The target is an HTH asnC-type domain-containing protein from Pseudomonadota.

Target sequence: MNAEKPHKQALSRRVSSTPPFTYNQAMETPLDPFDRKILEFVQRDCQVNAEVIAEAVGLSASAVQRRLRRLRAEKVITAEVAIVDPQVVGQRMQFIAGIELKDNYEALPRIRAWVQKEPEVQQLFYVTGAVDLVMVILSKSVKEYDALSARLMAEVPQVIRMTTNVVIDAMKSDLYVPVDE

Starting minibinder: GIPVRAKVIPEDGKEPTPKQQEILAELKAGYAESQLDQFKEAIKKGEKLKLWTAEFDLVVLGQPFKLIIEVELEN

The two are predicted to dock like this:
Amino acid sequence: MNAEKPHKQALSRRVSSTPPFTYNQAMETPLDPFDRKILEFVQRDCQVNAEVIAEAVGLSASAVQRRLRRLRAEKVITAEVAIVDPQVVGQRMQFIAGIELKDNYEALPRIRAWVQKEPEVQQLFYVTGAVDLVMVILSKSVKEYDALSARLMAEVPQVIRMTTNVVIDAMKSDLYVPVDE
Amino acid sequence: GIPVRAKVIPEDGKEPTPKQQEILAELKAGYAESQLDQFKEAIKKGEKLKLWTAEFDLVVLGQPFKLIIEVELEN
Repeated sequence: MNAEKPHKQALSRRVSSTPPFTYNQAMETPLDPFDRKILEFVQRDCQVNAEVIAEAVGLSASAVQRRLRRLRAEKVITAEVAIVDPQVVGQRMQFIAGIELKDNYEALPRIRAWVQKEPEVQQLFYVTGAVDLVMVILSKSVKEYDALSARLMAEVPQVIRMTTNVVIDAMKSDLYVPVDE
Repeated sequence: GIPVRAKVIPEDGKEPTPKQQEILAELKAGYAESQLDQFKEAIKKGEKLKLWTAEFDLVVLGQPFKLIIEVELEN
């Protein structure tokens, strides 16, 4: 059986039968102050009990649970994952590479696909400035990092230069998104 | 073994500090090992190489360096 797809919405109002849009791609319902407070809690500890949140924000636990279900369903909460201390699992080295490309149109789809297959790459950003990309990597060693960069250059010949910074101290490494208005 | 040479050039002409030398020594060793392994793999795949040279752009404590690795087959 076909699953119903997301639809693009025009605006409106009382059209309950035909959602011309909908969407995971944009939230139709704005976040309210309770949603924002709930997001503050779960960004710091996603295992926090709904009753703890409820007491702090002035809702019932069932109301918090309903809001969390909606926030997940609408992809406001996009993932819930554990964060691991790299020092405990083998003293990973962290690198930040600036990458220059000679043909961004051809290179970007290749790099976007390649990076999804490389677990050592934590982040990849397309940026303004002197380089085109900034890549953040955790590797076991310089040797493993060099092997990864060689794989990138083999897959994406448009890479004309990589400039490598070794992270001496990751002073703050935080995924929190401020949610206050 | 196969001779591997590694050379570090400060791009701004300033000699590396002792702390930079420590970090660069670790980088040199790792890159040299990696490039030697890649050279050996290329030879196993049938590439006819006498000299393998690779260059790497590094920034160490705010200063830019170029690291050059050379691997050469001896007769």

All structures and effects here are predictions, and nothing is measured.

## Variant 1

E26M and Q35R change binder helix 1, where E26 grazes target M93 and Q35 hydrogen-bonds to target D146. Against the starting design, the pair is predicted to make a better binder, which becomes the working design. M26 rests against M93 and R35 forms a salt bridge with D146, although binder F56 eases off D146. Either nonpolar contact or charge pairing could explain the gain.

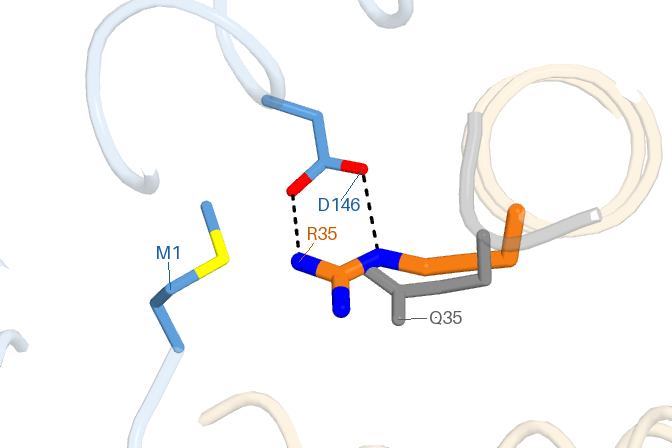
Q35R near target M1 and D146, with the old side chain gray, the new one orange and target residues blue. Throughout, dashed lines are the polar contacts of just the one model drawn; the description keeps to bonds found in a majority of the models.

## Variant 2

L27V shortens a helix residue touching target V166. D57L, in binder strand 2, replaces a residue that salt-bridges target R161, contacts T163 and pairs with the T164 backbone. Afterward, the modelled binder holds on more loosely than the working design, which stays. No reliable pose emerges; lost reach or lost charge pairing may contribute.

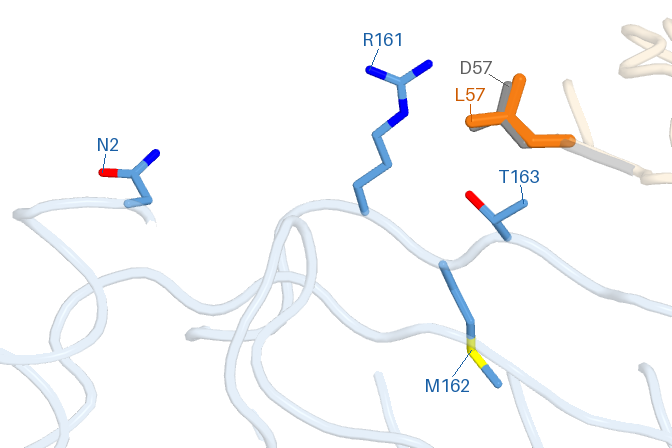
D57L beside target R161, M162 and T163.

## Variant 3

K7E, outside the interface, accompanies M26E, Y31F and R35Q. M26 touches target M93, Y31 lies against target V142 and D146, and R35 pairs with D146. Affinity will probably decrease, so none is kept. The binder's placement is uncertain, but undoing both earlier mutations is a plausible cause.

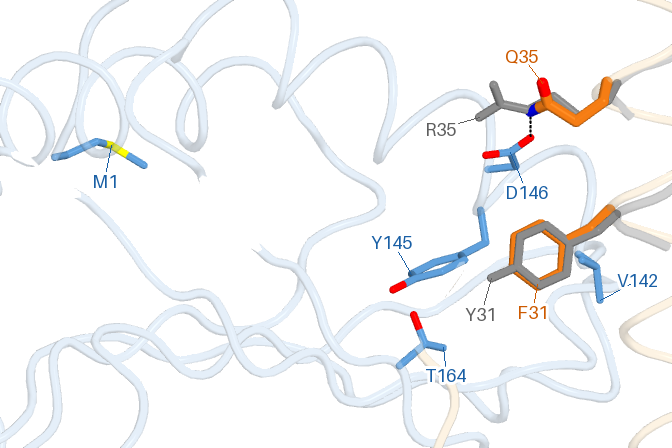
Y31F and R35Q near target V142, Y145 and D146.

## Variant 4

L27F enlarges the residue against target V166, and R35S replaces the salt-bridge partner of target D146. Versus the working design, this variant is predicted to bind far worse and is dropped. Its contacts are unresolved. The ring may crowd the site, while serine lacks arginine's reach and charge.

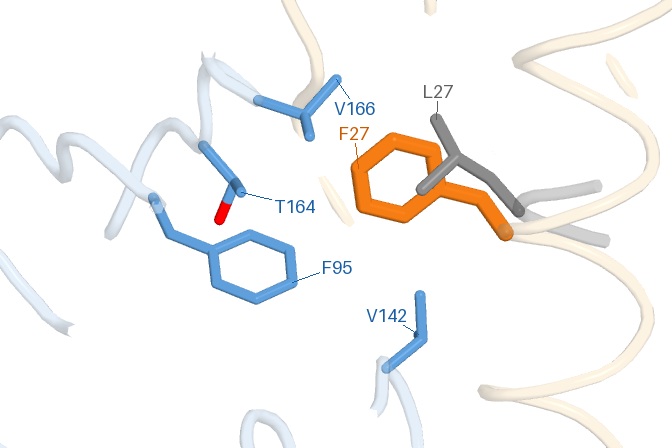
L27F among target F95, V142, T164 and V166.

## Variant 5

Y31M, F56H, D57Y and V59Q come together. Y31 contacts target V142 and D146, F56 brushes D146, and D57 meets target R161 and T163. D57 and V59 both make backbone hydrogen bonds to target T164. Following these mutations, the binder is predicted to bind far more strongly, and all are carried forward.

M31 adds contact with target Y145, H56 hydrogen-bonds to D146, and Y57 lies against R161 and T163 without the salt bridge. The backbone pairing persists. Binder M26 and L27 now reach V142, and binder E33 leans on target K143, while binder Q38 loses its D146 bond and L61 draws back from target I168. A flexible methionine may let the helix settle closer, though no mutation can be credited alone.

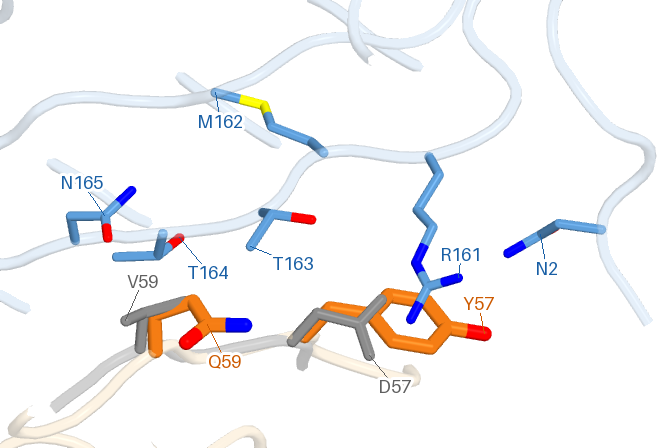
D57Y and V59Q along target R161 to N165.

## Variant 6

E11K, in a noncontacting loop, joins E33D, H56Y and Q59V. E33 salt-bridges target K143, H56 bonds to target D146, and Q59 pairs with the backbone of target T164. The set presumably makes binding far inferior to that of the working design, which stands. With no dependable pose, a shorter acid and the lost histidine are only suspects.

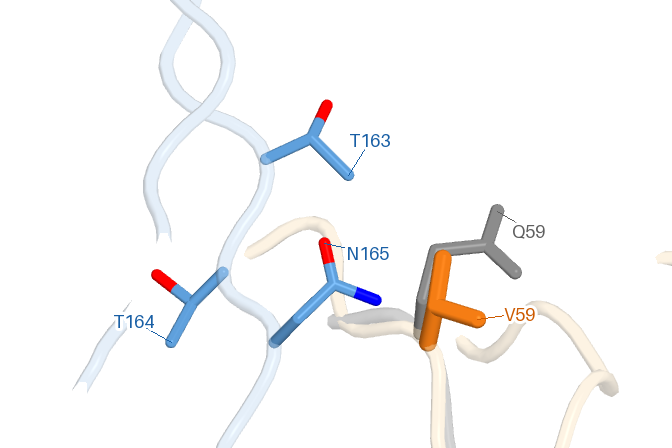
Q59V beside target T163, T164 and N165.

## Variant 7

K7E, away from the target, comes with the reversions Y57D and Q59V. Y57 lies against target R161 and T163, and both strand residues bond to the backbone of target T164. These mutations are predicted to leave a poorer binder and are not kept. D57 regains its R161 salt bridge and the backbone bonds survive, so the contacts do not explain the decline.

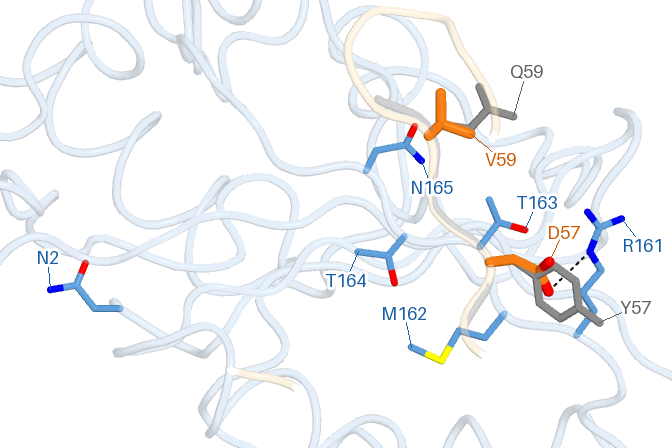
Y57D and Q59V along target R161 to N165.

## Variant 8

The mutations are E11Q, M31N, S34V and Q59T. E11 has no steady partner, M31 touches target V142, Y145 and D146, S34 meets target K143 and bonds to D146, and Q59 pairs with target T164. The binder's computed hold is much looser, so the working design stays. No clear arrangement emerges. Polarity at 31 and a lost hydroxyl at 34 could both mismatch their surroundings.

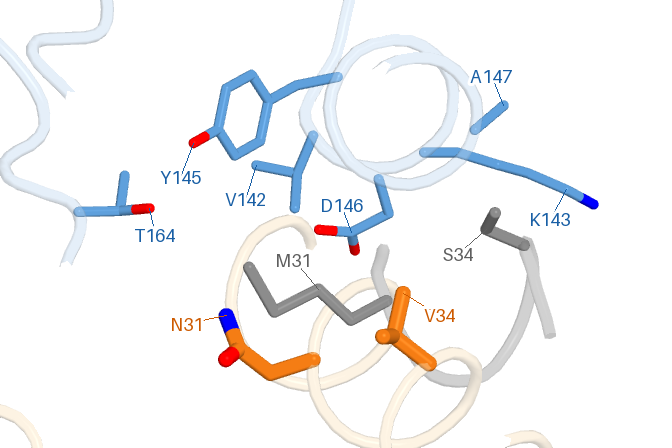
M31N and S34V near target V142, K143, Y145 and D146.

## Variant 9

R35Q and Y57N put amides in place of the arginine paired with target D146 and the ring against target R161 and T163. Affinity will probably fall sharply, and neither is kept. Q35 hydrogen-bonds to D146, while N57 retains the old contacts and adds hydrogen bonds to R161 and the backbone of target M162. These bonds apparently cannot replace the charge and aromatic surface together.

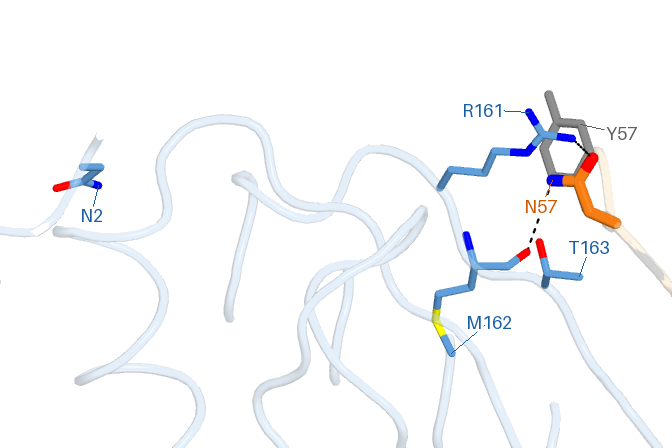
Y57N beside target R161, M162 and T163.

## Variant 10

L27S, S34N and R35S alter the helix, where L27 touches target V142 and V166, and S34 and R35 engage target D146. Versus the working design, the variant is expected to bind far worse and is set aside. Its position is unsettled, but serines would plausibly give up both nonpolar contact and the salt bridge.

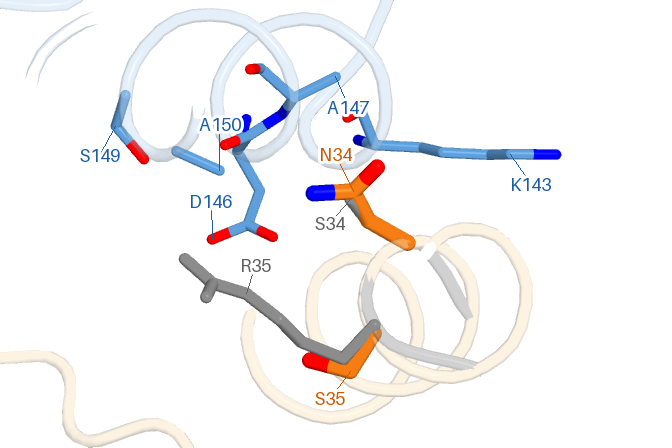
S34N and R35S, laid onto the earlier pose, near target K143, D146 and A147.

## Variant 11

L27K, R35P and D37Y replace the leucine against target V142 and V166 and the salt-bridge partners of target D146 and K143. Following this, the binder is predicted to bind much more weakly, so nothing carries forward. No trustworthy complex results. Lysine may bury a charge, proline may disrupt the helix, and tyrosine cannot supply aspartate's charge.

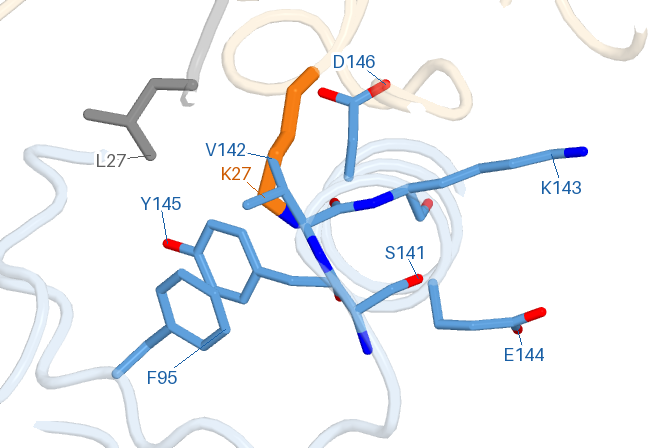
L27K, laid onto the earlier pose, near target F95, V142 and Y145.

## Variant 12

Q38W, H56K, Y57W and Q59I span helix and strand. Q38 skims target D146, A147 and A150, H56 bonds to D146, Y57 meets target R161 and T163, and Q59 pairs with target T164. In binding, the variant is presumably far inferior to the working design, which remains. The tryptophans may be too bulky, though the geometry is too uncertain to tell.

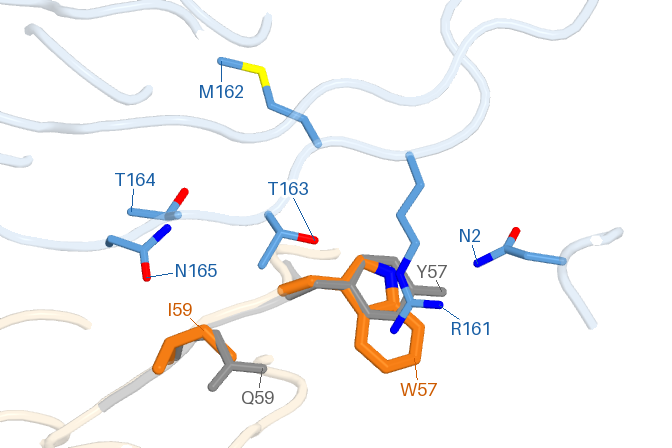
Y57W and Q59I, laid onto the earlier pose, along target R161 to N165.

## Variant 13

P3S in strand 1, K45R in helix 1 and L49P in a loop change residues without steady target contact. Against the working design, they are predicted to give a better binder, and all are adopted. The new residues also stay clear of the target, so contacts offer no explanation. An effect on the binder's own fold is possible.

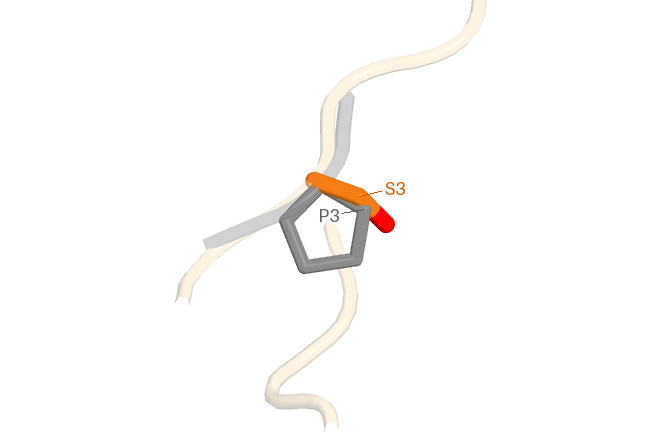
P3S, with no target residue close enough to draw.

## Variant 14

M31S shrinks the residue against target V142, Y145 and D146, while Y57L and Q59L change the strand along target R161, T163 and T164. Afterward, the modelled binder holds on far more loosely, and the working design stays. Contacts cannot be assigned, but serine probably leaves methionine's space unfilled, and the leucines may suit the strand poorly.

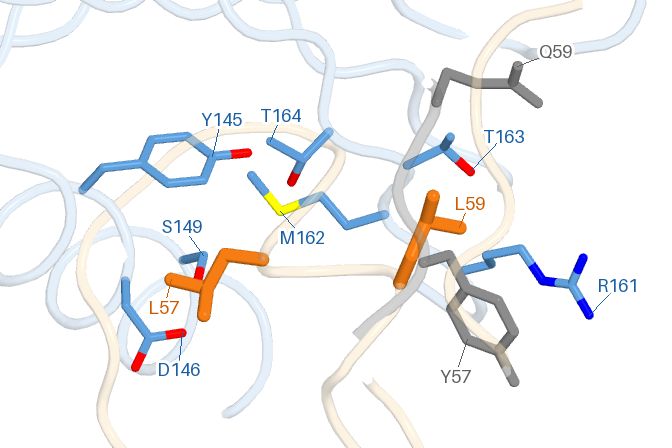
Y57L and Q59L, laid onto the earlier pose, near target R161, T163 and T164.

## Variant 15

M26I, M31K, R35N and Q38M all lie in the helix. M26 contacts target M93 and V142, M31 meets target V142, Y145 and D146, R35 pairs with D146, and Q38 skims the surface around target A150. Affinity will probably drop steeply, so the set is discarded. I26 loses M93 and only grazes V142. K31 salt-bridges D146 but loses V142 and Y145, N35 hydrogen-bonds to D146, and M38 settles against A150. The new contacts seem not to repay the lost nonpolar packing and arginine.

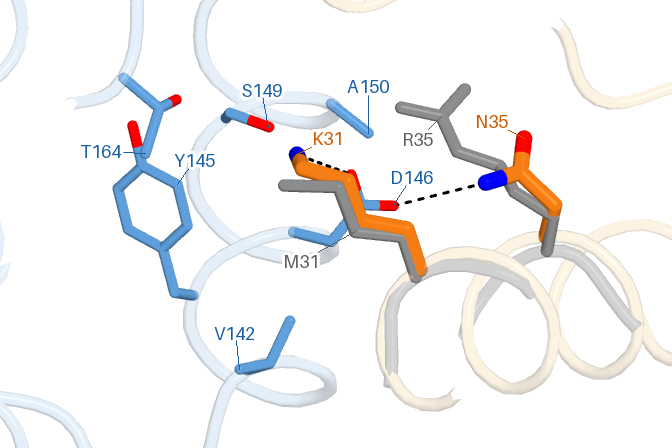
M31K and R35N near target V142, Y145 and D146.

## Variant 16

E33G, L58K and L61A replace, respectively, a salt-bridge partner of target K143, a strand residue against target T164 and a loop residue brushing target I168. The binder is then predicted to bind far more weakly, and none is retained. No binding mode is well defined. Glycine may loosen the helix as it removes the charge pair, and lysine may fit poorly at 58.

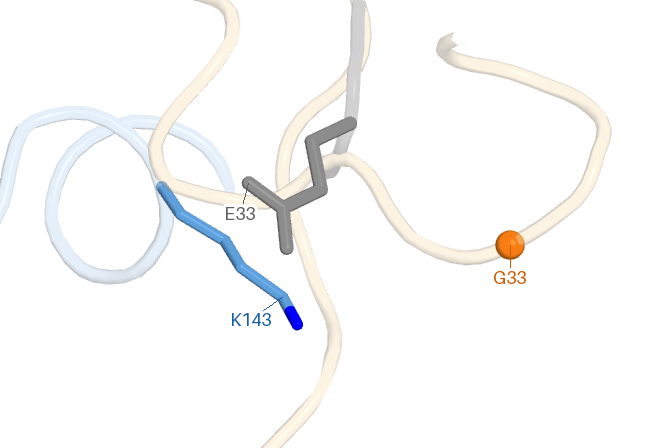
E33G, laid onto the earlier pose, beside target K143.

## Final design

The best design is variant 13, predicted to bind far better than the start. It carries P3S, E26M, Y31M, Q35R, K45R, L49P, F56H, D57Y and V59Q.

Final sequence: GISVRAKVIPEDGKEPTPKQQEILAMLKAGMAESRLDQFKEAIKRGEKPKLWTAEHYLQVLGQPFKLIIEVELEN

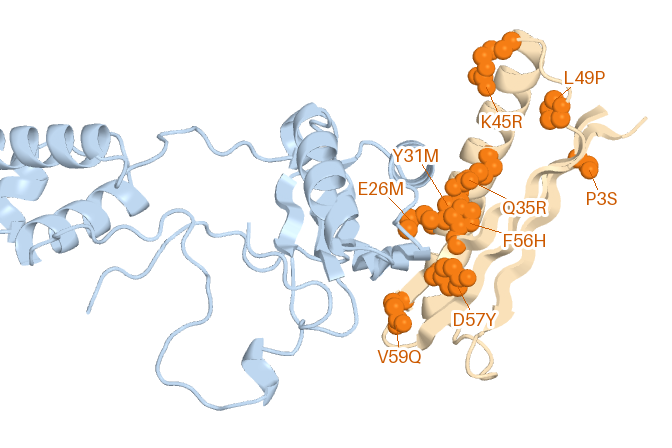
The final complex, with the target pale blue, the binder pale orange and side chains that differ from the start as orange spheres.

## What the target wants

The predictions favor flexible nonpolar side chains on the binder helix, with M26, L27 and M31 covering target M93, V142, Y145 and V166. Beside that patch, target D146 suits binder R35 and the hydrogen-bonding S34 and H56, while target K143 suits acids at binder 33 and 37. On the binder strand, they favor Y57 against target R161 and T163, L58 against target T164, and Q59, with 57 and 59 bonding to the T164 backbone.

They disfavor polar or charged residues at binder 27 and 31, loss of R35, and proline or glycine in the contacting helix. Extra hydrogen bonds or salt bridges do not appear to compensate for lost packing. Because every variant combines mutations, each single-position preference remains an inference.